Side-chain changes in a minibinder against a bacterial restriction endonuclease

This site on a bacterial restriction endonuclease posed a mixed chemical problem. Its loops presented hydrophobic side chains beside polar backbone groups and charged residues, so a binder had to cover nonpolar surface while replacing the hydrogen bonds lost with displaced water.

Target sequence: MTDAMLPFSRPTLEDVLADMKARYDADPVAAVRSQGFIKMLHKYVADGLRDRLTDDARRQGIQVKEEVRVFGSHKPKDVDVAVVHPDNGVLLSVGVRSQMASVGNNVLEYYQGIIGECISLQDRFPMAVYGYVYLHPLISRKWGKVAGERVAREERPDHARYARMYAAVTGRDGKGYKDLRGIYDQFAYLVVDFDQVPLPGIRDDVVQQGVPLEKADLRIETFVDRLVDTFVDRNIWLDVFRPKD

Starting 94-residue minibinder: SLEEILKSEEAREFIRILIEKGVIYYDPESGRFYLAPSTTREEIKELFKEFKEEYKAKDISLSDRRALNQLYFLLQQRGDIFETPDGRELLRAR

This is the structural model for those sequences.
Amino acid sequence: MTDAMLPFSRPTLEDVLADMKARYDADPVAAVRSQGFIKMLHKYVADGLRDRLTDDARRQGIQVKEEVRVFGSHKPKDVDVAVVHPDNGVLLSVGVRSQMASVGNNVLEYYQGIIGECISLQDRFPMAVYGYVYLHPLISRKWGKVAGERVAREERPDHARYARMYAAVTGRDGKGYKDLRGIYDQFAYLVVDFDQVPLPGIRDDVVQQGVPLEKADLRIETFVDRLVDTFVDRNIWLDVFRPKD
Amino acid sequence: SLEEILKSEEAREFIRILIEKGVIYYDPESGRFYLAPSTTREEIKELFKEFKEEYKAKDISLSDRRALNQLYFLLQQRGDIFETPDGRELLRAR
């Protein structure tokens, strides 16, 4: 066994947050424009799903893919994480987004966008499990320079309101077919304090002010488990994922 | 799809069991099967798990498992189940 065999099976949430902070600290403007900013986050999700695949799933050629093109009737669509069967298509799909600046102004537009994405995928893959991960900073900053000094306009997004918005499009239990369109099976709303030292901190307490845990679990730490539980409950005749235990 | 489900003999047999138990019923006017109003999603889940446990020793094909899985999903959506000539053929077979 070589040491290189393990690096991608080991990313922790701490590794993800440290990578994001390092990129942000190096160049905040460039980092948030980079496709690389969230890549370790969707790798974390993908590797969590890979670790749960059964031997039967692997023998069937089922794979967890990242940044995969999903082909439809009109246009292909890139999905950040997908569980794909070689013959049957998409079994599970996860979108990932971060929004580090201008949160209050753009969040409604992006919220409508993820609902439209869900509907579009559901029309093609109605049995698939759908998840989403959305990241906001605790403090949103717009960086600039004044008299040679780097200065930021700071804003604290209304995380409690946004948590309620994301919870409202999460969970299909008790819903009929007509009520499922635009509803994700699982959602993670990740609020990160990038100012915390020595490592960034996850602020689930801020999210829970809007959506208490007993109402809905939006934590990234439980997200993969919740996706797998949903998949196993929906696909009781298939042996794709091991349930938690 | 319903046509895919009805190609599976295992799925057809389970549909007959569901009819016998009063979980679904057939409306000859519409040609559709309907979920009985009092049946809950948890009752359906338990029936499928019981059926799966009874068939655990059987070497059920992947296509049969997929058909049963599709039937489970359809019932969990609580919509019309199907309307086809095959559905009426299933009832004639008693």

All structures and binding effects were computed rather than measured, and are at best plausible estimates.

In the starting model, the binder's third and fourth helices met the target stretch from Asp233 to Leu238. Binder Phe48, Phe51, Lys52, Leu68 and Asn69 gathered around target Trp237. Each variant was made from the current lead, initially this design.

The change p.Phe73Gln, in helix 4, was expected to enhance affinity. Phenylalanine had rested against target Met127 and Arg234. Glutamine kept the Met127 contact and hydrogen bonded to target Asn235 and the Arg234 backbone, which may have outweighed the loss of the ring in this setting. The variant became the current lead.

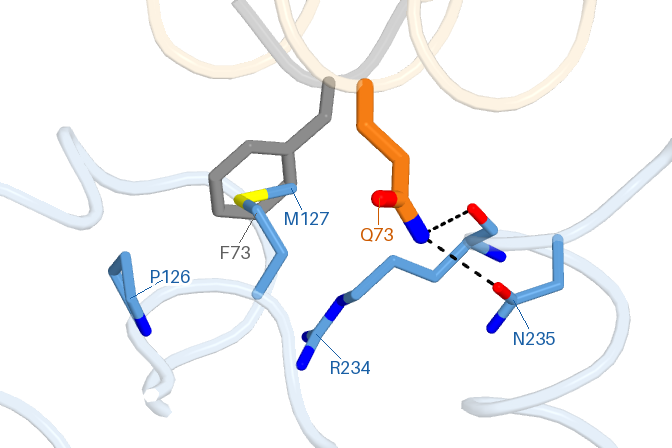
The p.Phe73Gln change near target Met127, Arg234 and Asn235, with the old side chain gray, the new one orange and target residues blue. Here and below, any dashes link polar atoms that lie close in one sampled model; the text counts only contacts that most of the models share.

Together, p.Lys49Leu and p.Phe51Ile in helix 3 were predicted to be neutral. Binder Leu49 settled against target Ile236, which lysine had only grazed, while position 51 lost target Trp237. Gain and loss may have cancelled, and neither change was kept.

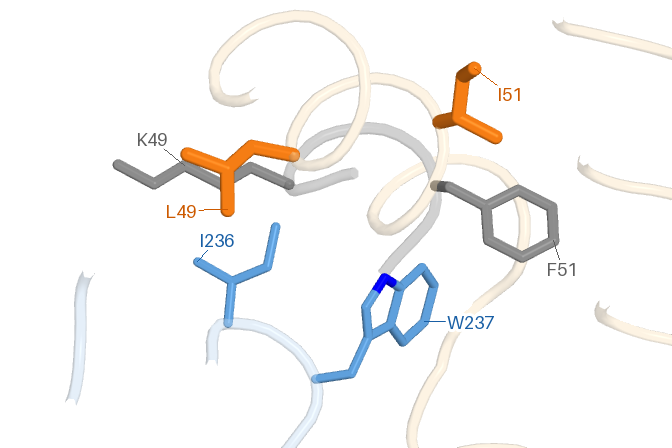
The p.Lys49Leu and p.Phe51Ile changes beside target Ile236 and Trp237.

With p.Glu10Met, p.Leu62Phe, p.Arg66Tyr and the reversion p.Gln73Phe, predicted affinity increased. In helix 4, Leu62 had touched only target Gln60, whereas phenylalanine also reached target Ile62, His85 and Leu238. Position 66 exchanged a salt bridge with target Asp87 for packing against Asn88, Leu91, Met127 and Leu238. Binder Phe73 gave up the glutamine's hydrogen bonds and lay against target Pro126, Met127 and Arg234, while Met10 in helix 2 made no stable contact. Broader aromatic coverage plausibly helped, but the binder also shifted, and no single change could be credited. All four were carried forward.

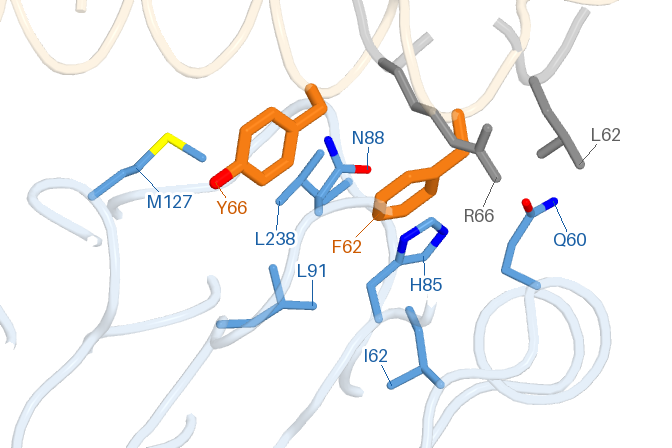
The p.Leu62Phe and p.Arg66Tyr changes among target Gln60, Ile62, His85, Asn88, Leu91, Met127 and Leu238.

The p.Tyr66Ile variant ranked lower than the current lead. Isoleucine still touched target Asn88 and Leu238 but no longer Leu91 or Met127, suggesting that a short, branched side chain could not span this patch as the ring had. Tyrosine was retained.

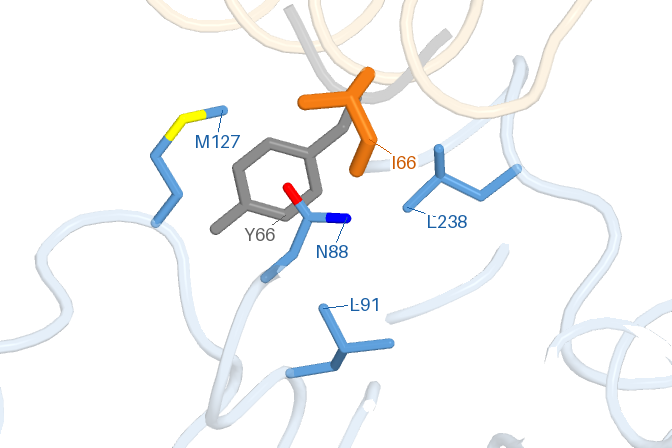
The p.Tyr66Ile change with target Asn88, Leu91, Met127 and Leu238.

Pairing p.Phe51Ile with p.Ser63Asn left predicted affinity about the same. Position 51 stayed against target Trp237, and Asn63 in helix 4 hydrogen bonded to target Asp87 and Asn88, where serine had made no lasting contact. Such bonds may merely have replaced those made with water. The pair was not adopted.

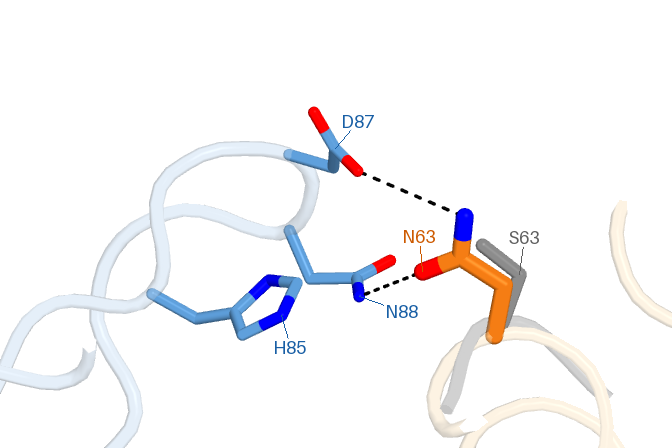
The p.Ser63Asn change near target His85, Asp87 and Asn88.

The combination of p.Lys52Met, p.Arg65Val, p.Asn69Ser and p.Phe73Trp was computed to be strongly unfavorable. In the current lead, binder Lys52, Arg65 and Asn69 all hydrogen bonded to the target backbone around Trp237, and Arg65 formed a salt bridge with target Asp56. The variant could not be placed reliably, so its contacts were unknown. Loss of these polar groups or added bulk at position 73 could have been responsible, and the set was discarded.

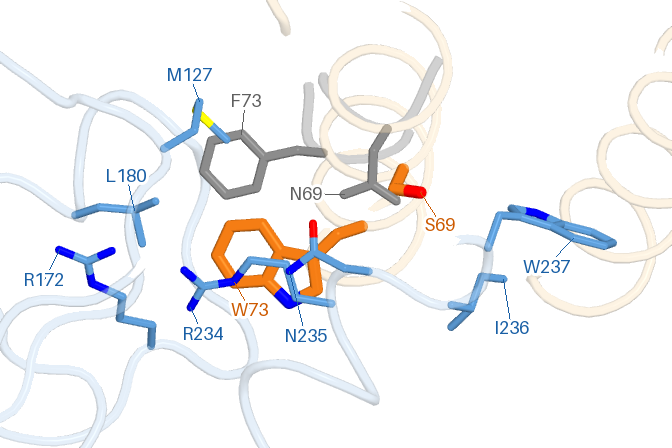
The p.Asn69Ser and p.Phe73Trp changes with target Met127, Arg172, Leu180 and Arg234 through Trp237.

A variant carrying p.Ser63Asn and p.Asn69Gln was expected to reduce affinity. Binder Asn63 bonded to target Asn88. Gln69, in helix 4, kept the backbone hydrogen bonds but lost the bond to target Asn235 and the packing against Trp237. Because p.Ser63Asn had appeared in a neutral variant, the longer amide at position 69 was the likelier cause. Neither was kept.

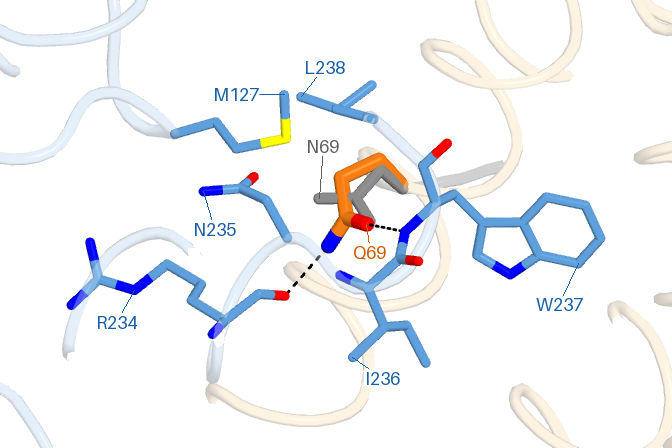
The p.Asn69Gln change beside target Met127 and Arg234 through Leu238.

On its own, p.Phe73Tyr was predicted to be neutral. The ring remained on target Met127 and Arg234, gaining a hydrogen bond to Arg172 but leaving Pro126. The trade appeared even, and phenylalanine stayed.

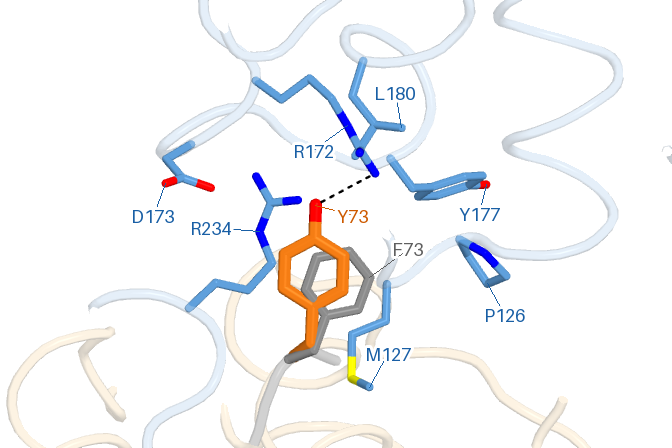
The p.Phe73Tyr change among target residues including Pro126, Met127, Arg172 and Arg234.

The helix 3 change p.Phe48Met ranked about level with the current lead. Phenylalanine had only brushed target Ile236 and Trp237, whereas flexible methionine fitted against Trp237. That contact apparently added little, and the change was set aside.

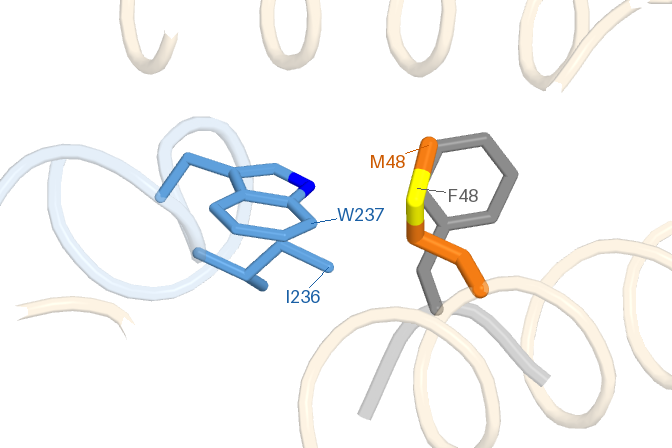
The p.Phe48Met change next to target Ile236 and Trp237.

When p.Arg41Pro, p.Phe48Glu, p.Ile60Val and p.Asn69Met were combined, predicted affinity decreased sharply. Binder Met69 still lay against target Asn235, Trp237 and Leu238 but made none of the asparagine's hydrogen bonds. Binder Glu48 brought a charge against hydrophobic target Ile236 and Trp237, although it gained a backbone hydrogen bond. Positions 41 and 60 lost only marginal contacts, but proline could have strained helix 3. Any of these costs may have contributed, and the current lead stood.

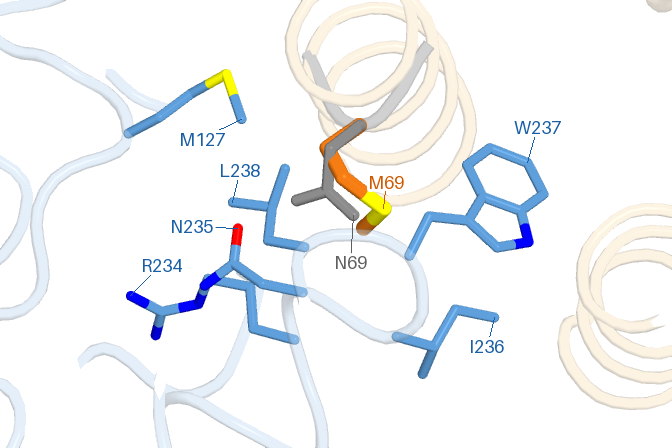
The p.Asn69Met change with target Met127 and Arg234 through Leu238.

The helix 4 pair p.Phe62Tyr and p.Leu68Val was predicted to be beneficial. Binder Tyr62 kept target Gln60, Ile62, His85 and Leu238 as neighbors, and binder Val68 stayed on target Trp237, so their own contacts did not explain the gain. Elsewhere, some contacts lapsed, while binder Phe14 and Phe48 closed on target Trp237, with Phe48 adding a backbone hydrogen bond. The smaller valine may have let the indole sit better. This variant became the current lead.

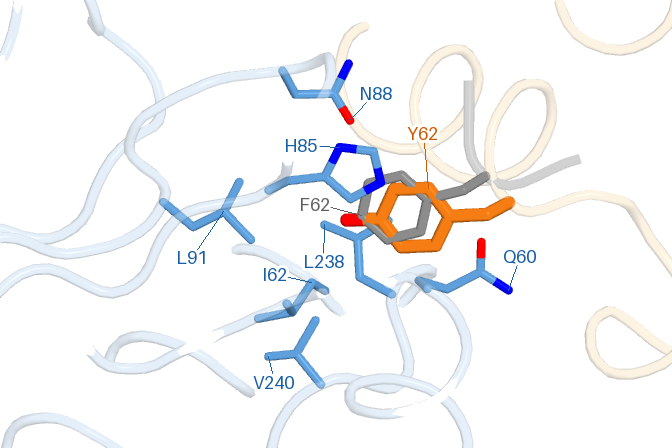
The p.Phe62Tyr change among target residues including Gln60, Ile62, His85 and Leu238.

Combining p.Phe51Ile with the reversion p.Val68Leu was computed to be unfavorable. Binder Leu68 still touched target Trp237, but Ile51 scarcely reached it, and the tryptophan lost its hydrogen bond with binder Phe48 and its contact with binder Ile60. Earlier variants containing p.Phe51Ile had been neutral, which pointed toward a preference for valine at position 68 without isolating it. Both changes were dropped.

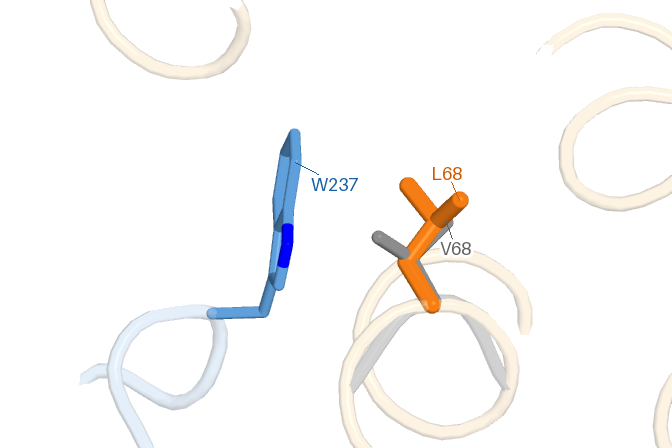
The p.Val68Leu change beside target Trp237.

The variant with p.Asn69Gln and p.Gln76Leu ranked lower. Glutamine gained target Met127 and a bond to the Arg234 backbone, but again forfeited the Asn235 hydrogen bond and Trp237 packing. Position 76, in helix 4, lost a glancing contact with target Tyr177, and the salt bridge from binder Lys45 to target Asp233 disappeared. The current lead was unchanged.

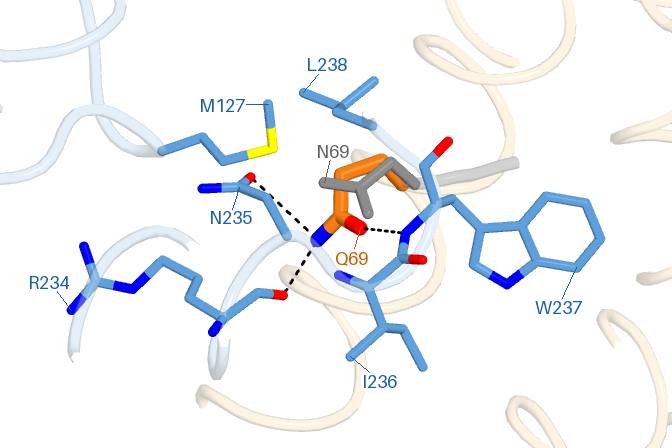
The p.Asn69Gln change near target Met127 and Arg234 through Leu238.

Introducing p.Asn69Gln with p.Gln77Thr was predicted to be deleterious. Threonine in helix 4 preserved the contact with target Tyr177, while binder Gln69 made the same trade as before, and the hydrogen bond between binder Phe48 and target Trp237 was lost. The recurring pattern implicated the extra methylene at position 69. Neither change was retained.

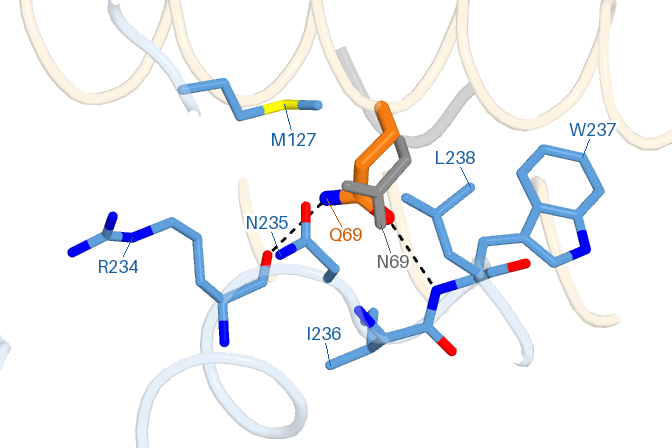
Target Met127 and Arg234 through Leu238 around the p.Asn69Gln change.

The changes p.Asn69His and p.Gln76Thr were expected to reduce affinity greatly. Histidine hydrogen bonded to target Asn235 and the Arg234 backbone, but lost the backbone bonds to Ile236 and Trp237 and the packing against Trp237. Binder Thr76 made no persistent contact. The imidazole probably could not reproduce the small amide's geometry, and the variant was not kept.

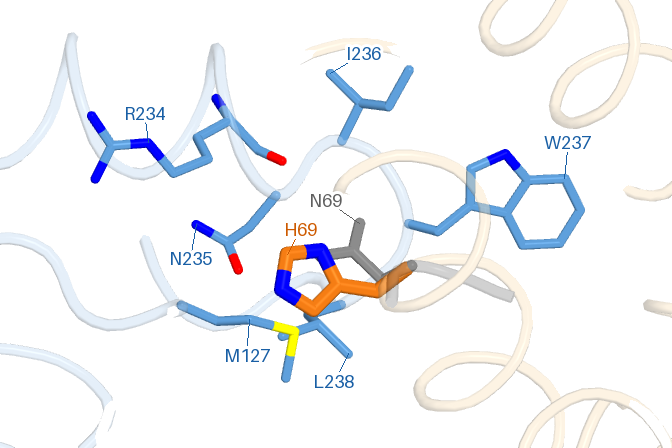
The p.Asn69His change with target Met127 and Arg234 through Leu238.

The best design overall was the variant that introduced Tyr62 and Val68. It differed from the start by p.Glu10Met, p.Leu62Tyr, p.Arg66Tyr and p.Leu68Val, ranked far higher, and had a confidently predicted interface.

Final sequence: SLEEILKSEMAREFIRILIEKGVIYYDPESGRFYLAPSTTREEIKELFKEFKEEYKAKDISYSDRYAVNQLYFLLQQRGDIFETPDGRELLRAR

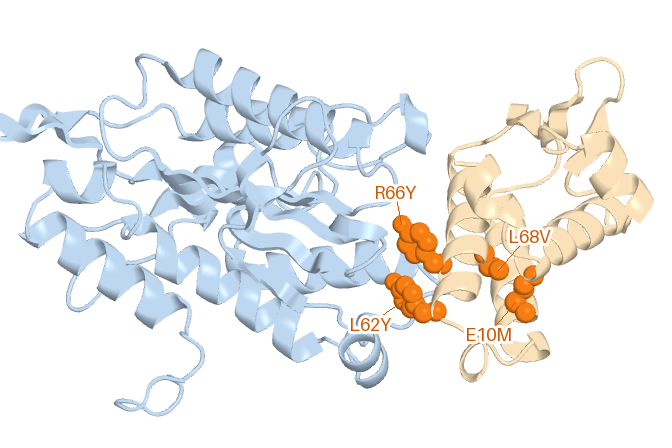
The final complex, with the target pale blue, the binder pale orange and side chains that differ from the start as orange spheres.

The predictions favored a binder that enclosed target Trp237 and hydrogen bonded to its loop. Binder Met10, Phe14, Phe48, Phe51, Ala57, Ile60 and Val68 formed the nonpolar enclosure, with some latitude at 48 and an apparent preference for a small side chain at 68. Asparagine best suited binder position 69, bonding to both target Asn235 and the loop backbone. Every variant that replaced it ranked lower, although each carried other changes. Binder Lys52 added a backbone bond, and Lys45 and Arg65 paired with target Asp233 and Asp56, respectively.

The models also favored aromatic rings at binder positions 62 and 66, around target Leu238, and accepted phenylalanine or tyrosine at 73, where glutamine had been favorable in an earlier pose. They argued against shortening position 66 to isoleucine or stripping polar groups from the face that met the loop, and showed no clear reward for extra hydrogen bonds to target Asp87, Asn88 or Arg172.